# Side-chain replacements in a minibinder against RimO

The target is the MTTase N-terminal domain of ribosomal protein uS12 methylthiotransferase RimO, from Campylobacter jejuni subsp. jejuni serotype O:2.

Target sequence: SKLYLMSLGCNKNLVDSEIMLGHLSAYELCDEPSKADVLIVNTCGFIDSAKKESINAILDLHEQRKKDSLLVVTGCLMQRYREELMKELPEVDLFTGVGDYERIDEMILKKTN

Starting binder sequence: SLEALIEKRFPSAEEQKRMFRDNFRYFAKQFLGENPAQADRHIDAVFRKAGADPARVFREIRKVFAANHPDPENVMRKFMIVALLIALN

Predicted starting complex, target first:
């Protein structure tokens, strides 16, 4: 299975993305959203510009992705605005928070079964 | 409603216009290829027609995207979701 990961914002998000990748070692990393079986967007919401980047990235990846792929959105934007974003972004298959990085593989597996 | 949240978070016309201008600049750059001066001319024309009233501003911004982008509803949806998150802040 192929994994596309987009990490937005700060160095903390890059570190968190590396933690998630450590739990997703069975996946082959890919550079093309249209070829990925799982797409993860690690969002940032601390400042308004990061909110803009995050919303654009989520919906842009949805338009590019394979029909049978799983779109996963995580990071601090999700932590702050989960309920609102679940209502506004039905395209997203899995919303996770900053506390979920160590079990991300389990959460993805649960959604694909 | 989104309009009510904006009016609550940004109680003055000047605060509302500043929020709309900052938000619009991103989308104008990203989707219309516009620098800040070009974006400001567009949003200033919006304000001349709509004032600061959020519902009217959204309606006029939709027209700007419709005239200048092949998928204006996609861009407008992104704009409105971001405005919601900013207003909830």
């Amino acid at each position: 299975s192929k994994l596309y990961l987009m990490s937005l914002g700060c160095n903390k998000n890059l570190v968190d993305s590396e933690i998630m990748l450590g739990h997703l070692s069975a996946y082959e990393l890919c550079d093309e959203p249209s070829k990925a079986d799982v797409l993860i967007v690690n969002t940032c919401g601390f400042i308004d510009s990061a909110k803009k980047e995050s919303i654009n990235a989520i919906l842009d990846l949805h338009e590019q992705r394979k029909k049978d792929s799983l779109l996963v959105v995580t990071g601090c934007l999700m932590q702050r605005y989960r309920e609102e974003l679940m209502k506004e972004l039905p395209e997203v298959d899995l919303f996770t928070g900053v506390g979920d990085y160590e079990r991300i593989d389990e959460m993805i597996l649960k959604k694909t079964n | 409603s989104l309009e009510a949240l904006i009016e609550k978070r940004f109680p003055s016309a000047e605060e509302q216009k500043r929020m709309f201008r900052d938000n619009f600049r991103y989308f104008a750059k990203q989707f219309l290829g516009e620098n800040p001066a070009q974006a400001d001319r567009h949003i200033d024309a919006v304000f001349r027609k709509a004032g600061a009233d959020p519902a009217r501003v959204f309606r006029e911004i939709r027209k700007v995207f419709a005239a200048n982008h092949p998928d204006p509803e996609n861009v407008m949806r992104k704009f409105m979701i971001v405005a919601l998150l900013i207003a909830l802040n």

Every structure here is computed, and each statement about binding is a prediction drawn from those models, not a measurement.

## Leu84→Arg

What happens when arginine replaces Leu84 in the binder's fifth helix?

Prediction: Binding strengthens relative to the starting design. Leucine rests against target Glu88 without answering its charge, whereas arginine forms a salt bridge with it. That pairing probably outweighs the contact lost between binder Leu85 and target Lys51. This candidate becomes the baseline.

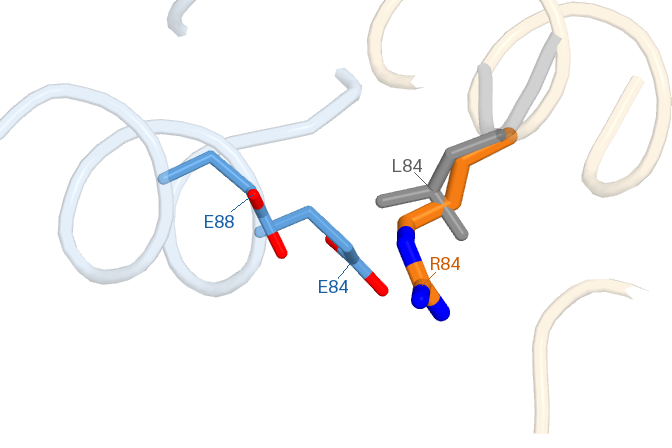
Leu84→Arg beside target Glu84 and Glu88, with the old side chain gray, the new one orange and target residues blue. The close-ups each come from a single predicted structure, whose polar contacts are dashed; some don't hold up in repeat predictions, and the text doesn't count them.

## Gln16→Arg

How does arginine fare in place of Gln16, in the binder's second helix?

Prediction: The replacement is expected to weaken binding, so Gln16 stays. Neither side chain keeps a consistent contact with the target, and the contacts leave this loss unexplained.

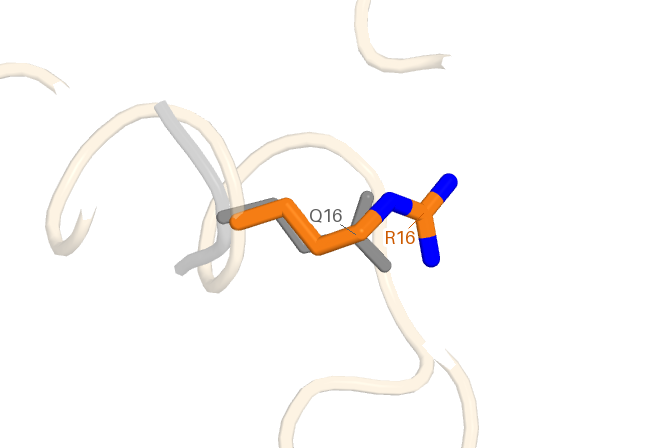
Gln16→Arg, with no target residue near enough to draw.

## Asn23→Tyr

What does an aromatic ring do in place of binder Asn23, also in the second helix?

Prediction: It brings a large loss in modelled binding. Asparagine only grazes target Lys52, while tyrosine presses against it. Meanwhile, binder Asp22 loses its backbone hydrogen bond with that lysine, and binder Arg77 leaves target Leu59. The ring may disturb how its neighbours sit. Asn23 is kept.

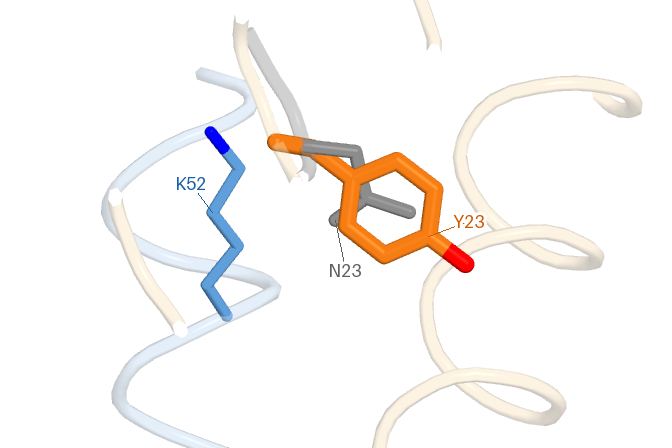
Asn23→Tyr next to target Lys52.

## Lys63→Ala

Does trimming Lys63 to alanine in the binder's fourth helix matter?

Prediction: Binding is about the same. Neither residue holds on to the target, which fits a tolerant position. Binder Asp71 is no longer near the like charge of target Glu63, and binder Arg77 loses touch with target Leu59, with no evident net effect. The baseline retains Lys63.

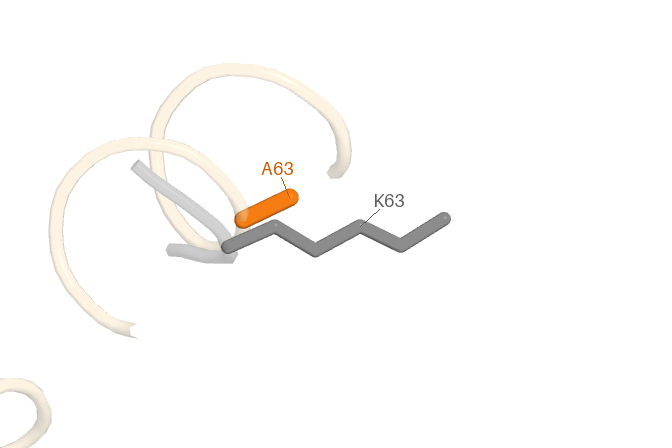
Lys63→Ala, with no target residue within drawing range.

## Leu88→Ala

What follows from shortening binder Leu88 to alanine at the end of the fifth helix?

Prediction: Binding is predicted to weaken sharply. Leucine lies against both Tyr81 and Glu84 of the target, but alanine reaches only Tyr81. Binder Arg77 also loses target Leu59. A methyl group probably covers too little of this surface, and Leu88 stays.

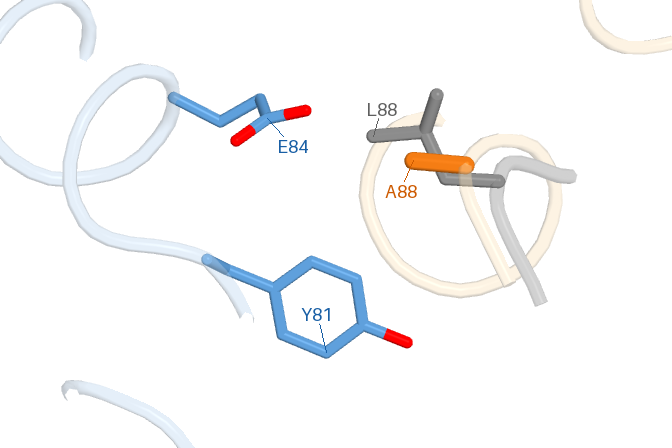
Leu88→Ala with target Tyr81 and Glu84.

## Tyr26→Asp

How does the binder respond when aspartate replaces Tyr26 in its second helix?

Prediction: The result is a loss in computed binding. Tyrosine meets target Lys52 and Glu53, while aspartate keeps only Lys52. Binder Asp22 loses its backbone hydrogen bond with target Lys52, and binder Phe31 parts from target Asn56.

New contacts do appear: binder Phe27 meets target Lys52, binder Leu85 meets target Lys51, and binder Lys78 forms a salt bridge with target Asp60. They apparently cannot make up for the ring's broad surface. Tyr26 remains.

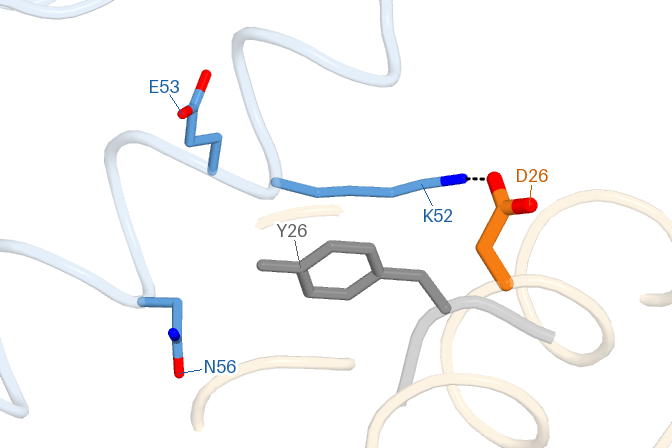
Tyr26→Asp among target Lys52, Glu53 and Asn56.

## Ile81→Tyr

What if tyrosine takes the place of Ile81, midway along the binder's fifth helix?

Prediction: A large loss of binding is expected. Isoleucine nestles against target Ile55 and Glu88. With tyrosine, the binder cannot be placed reliably, so its new contacts are unknown. A long ring with a polar tip plausibly fits poorly where a compact hydrocarbon sat. The baseline is unchanged.

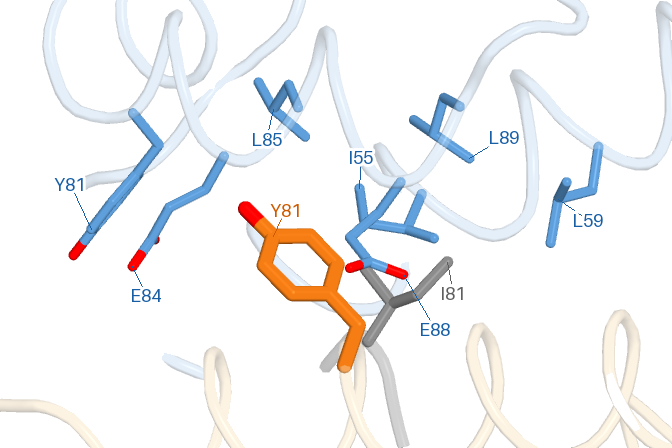
Ile81→Tyr with nearby target residues, including Ile55, Leu59, Leu85 and Glu88.

## Asp22→Thr

What comes of exchanging Asp22 for threonine in the binder's second helix?

Prediction: Binding weakens greatly. In the baseline, aspartate forms a salt bridge with target Lys52, although it also lies near the like charge of target Asp48. Threonine keeps the backbone hydrogen bond with Lys52 but has neither charge interaction.

Binder Asn23 settles against that lysine, while binder Phe31 and Arg77 lose target Asn56 and Leu59, respectively. The salt bridge and this packing seem worth more than relief from the repulsion, and Asp22 stays.

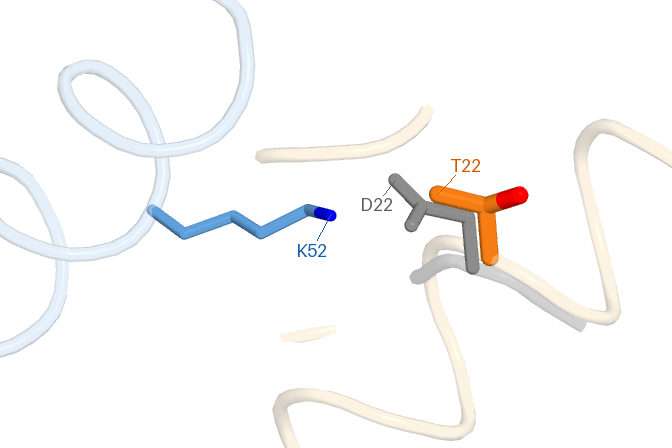
Asp22→Thr beside target Lys52.

## Leu88→Lys

How does lysine compare with Leu88 at the end of the binder's fifth helix?

Prediction: Modelled binding is essentially unchanged. Lysine stays against target Glu84 but gives up target Tyr81, and binder Arg77 loses target Leu59. Set beside alanine, this suggests that lysine's hydrocarbon stem supplies enough surface to stand in for leucine. The replacement is not carried forward.

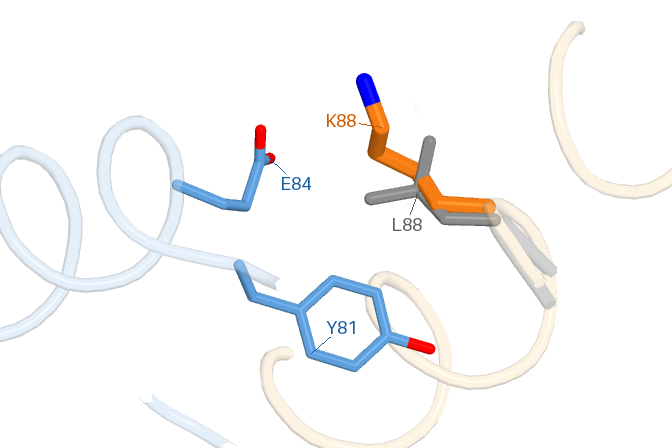
Leu88→Lys with target Tyr81 and Glu84.

## Val82→Tyr

What is the effect of tyrosine in place of Val82, in the binder's fifth helix?

Prediction: This candidate shows a steep predicted loss. Valine sits against target Lys52 and Ile55, whereas the tyrosine variant yields no trustworthy arrangement of the complex. Crowding by the much larger ring is a reasonable guess, though there are no reliable new contacts to confirm it. Val82 is retained.

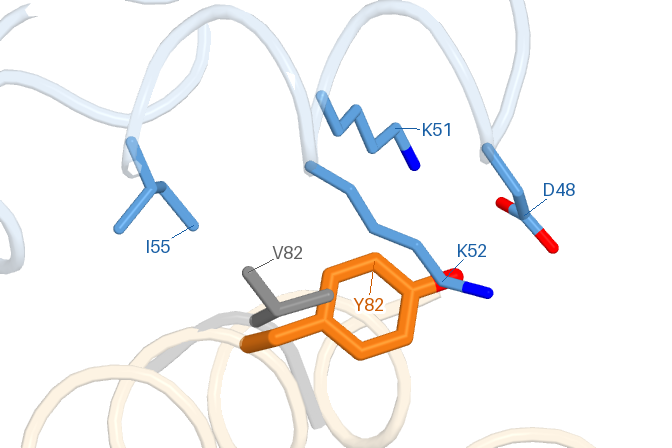
Val82→Tyr amid target Asp48, Lys51, Lys52 and Ile55.

## Leu88→Arg

And what does arginine do in place of binder Leu88?

Prediction: It is expected to weaken binding. Leucine's packing against target Tyr81 and Glu84 gives way to a salt bridge with Glu84, and binder Asn23 gains contact with target Lys52. Leucine and lysine both lie snugly against Glu84, while alanine and arginine do not, so close fit may matter more here than charge pairing. The baseline keeps leucine.

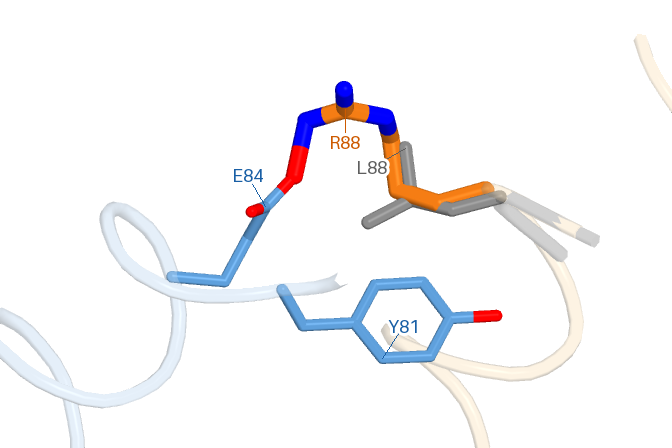
Leu88→Arg near target Tyr81 and Glu84.

## Tyr26→Thr

Where does threonine at binder position 26, in the second helix, leave the design?

Prediction: Binding is far weaker. Tyrosine lies across target Lys52 and Glu53, but the threonine candidate has no dependable pose to compare. Both small replacements fare worse than tyrosine, which suggests that the ring's reach helps seat this helix. Tyr26 stays.

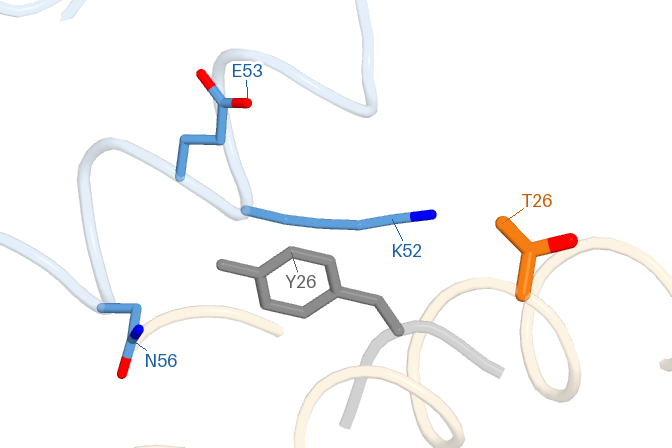
Tyr26→Thr laid onto the baseline's pose, with target Lys52, Glu53 and Asn56.

## Asn23→Gln

What changes when binder Asn23 grows by one methylene group to glutamine?

Prediction: There is a loss in predicted binding. As with tyrosine, a glancing touch on target Lys52 becomes fuller contact, which does not itself explain a loss. Since the bulkier replacement costs more, this position probably favors a small side chain. The baseline holds on to Asn23.

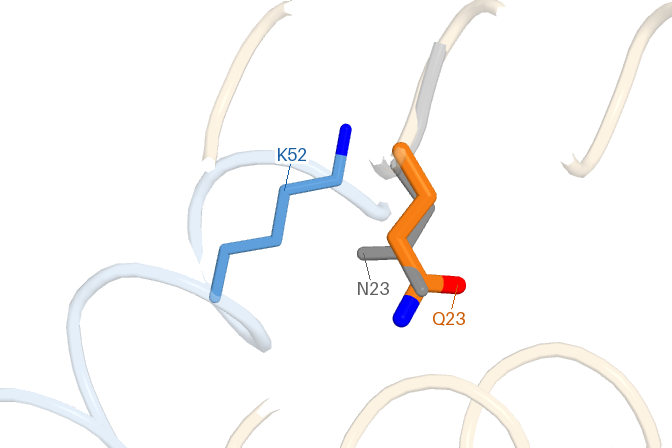
Asn23→Gln alongside target Lys52.

## Gln30→Val

How does valine do in place of Gln30, in the binder's second helix?

Prediction: Binding stays about level. Both side chains merely brush target Asn56, so there seems little to lose in the exchange. Binder Arg84 adds packing and a salt bridge with target Glu84, and binder Asp71 is no longer close to target Glu63, yet no net benefit shows. Valine is not adopted.

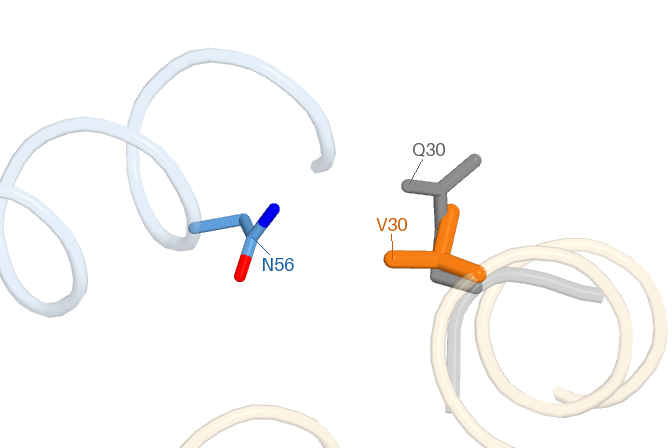
Gln30→Val next to target Asn56.

## Lys78→Arg

Does it matter whether lysine or arginine carries the charge at position 78, in the binder's fifth helix?

Prediction: Arginine is predicted to strengthen binding greatly. Lysine hydrogen-bonds to target Asn56 and lies against Asn56 and Leu59. Arginine keeps the hydrogen bond and the Leu59 contact, and adds salt bridges with target Asp60 and Glu63. Its broad guanidinium group can engage neighbouring carboxylates together, which likely explains the gain.

Elsewhere, binder Arg84 pairs with target Glu84, binder Asp71 is no longer near target Glu63, and binder Arg77 loses target Leu59. This candidate becomes the baseline, carrying Arg78 and Arg84.

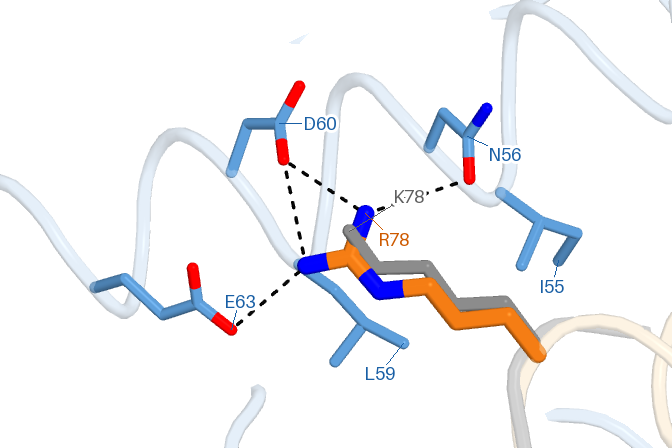
Lys78→Arg with target Ile55, Asn56, Leu59, Asp60 and Glu63.

## Val82→Leu

What happens when binder Val82 becomes leucine, another hydrophobic residue?

Prediction: Modelled binding falls sharply. Leucine keeps valine's contacts with target Lys52 and Ile55 and also reaches target Lys51. However, binder Asp22 loses its salt bridge with Lys52, which now hydrogen-bonds to binder Asn23, and binder Leu85 loses target Leu77. Binder Asn89 trades its backbone hydrogen bond with target Arg80 for other hydrogen bonds to target Arg80 and Tyr81.

Taken with the tyrosine result, this suggests that extra bulk here unsettles the surrounding interface. Val82 stays.

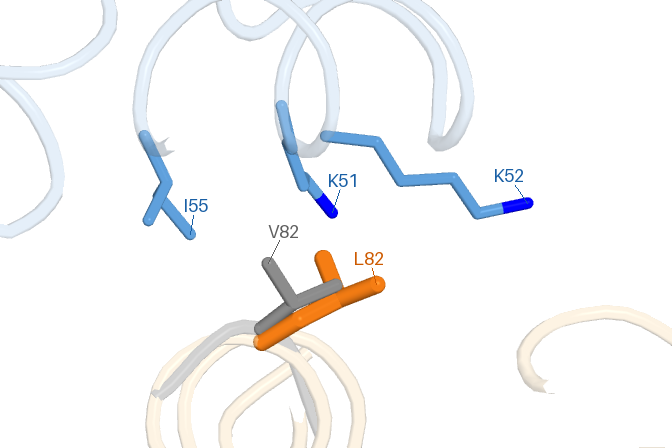
Val82→Leu among target Lys51, Lys52 and Ile55.

## Gln30→Tyr

What does tyrosine do in place of Gln30, in the binder's second helix?

Prediction: It gives a gain in computed binding. Where glutamine only skims target Asn56, tyrosine rests against target Asn56 and Asp60 and hydrogen-bonds to Asp60. The long ring and its hydroxyl appear to span a gap that glutamine and valine leave open. Tyr30 joins the baseline.

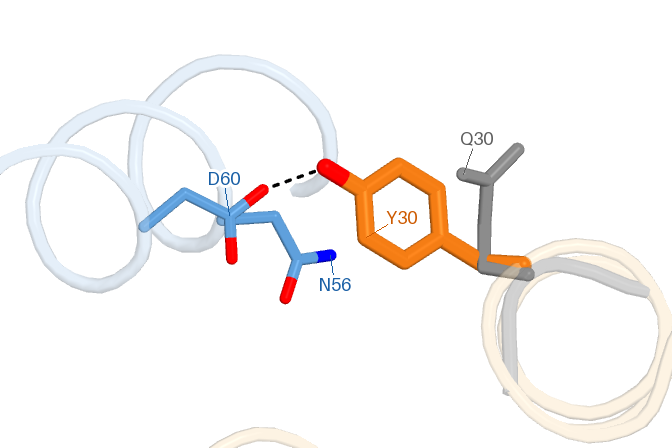
Gln30→Tyr beside target Asn56 and Asp60.

## Gln30→Tyr, Lys78→Arg and Leu84→Arg together

The best candidate of the series carries these three replacements. It is predicted to bind far more strongly than the starting design, and its interface is modelled with confidence.

Final binder sequence: SLEALIEKRFPSAEEQKRMFRDNFRYFAKYFLGENPAQADRHIDAVFRKAGADPARVFREIRKVFAANHPDPENVMRRFMIVARLIALN

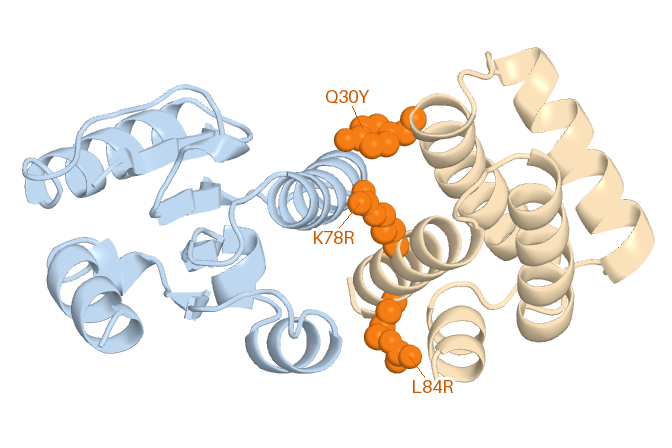
The whole final complex, with the target pale blue, the binder pale orange and side chains that differ from the start as orange spheres.

## What does this target want from a binder?

The predictions favor a closely fitted hydrophobic core on the binder's fifth helix. Binder Ile81, Val82 and Leu85 gather around target Ile55, and that leucine also meets the target's Leu77, Tyr81 and Leu85. At binder position 88, leucine or lysine does better than arginine and much better than alanine.

Around this core, they favor arginines that reach the target's acidic residues: binder Arg78 for target Asp60 and Glu63, and binder Arg84 for target Glu84 and Glu88. On the binder's second helix, they favor acidic Asp22, small Asn23 and aromatic Tyr26 around target Lys52, with Tyr30 extending to target Asn56 and Asp60.

The replacements to avoid, by these predictions, add bulk at binder positions 23, 81 or 82, shrink positions 26 or 88, or remove the charge at 22. A new contact, even a salt bridge, is most promising when the fit around it is preserved.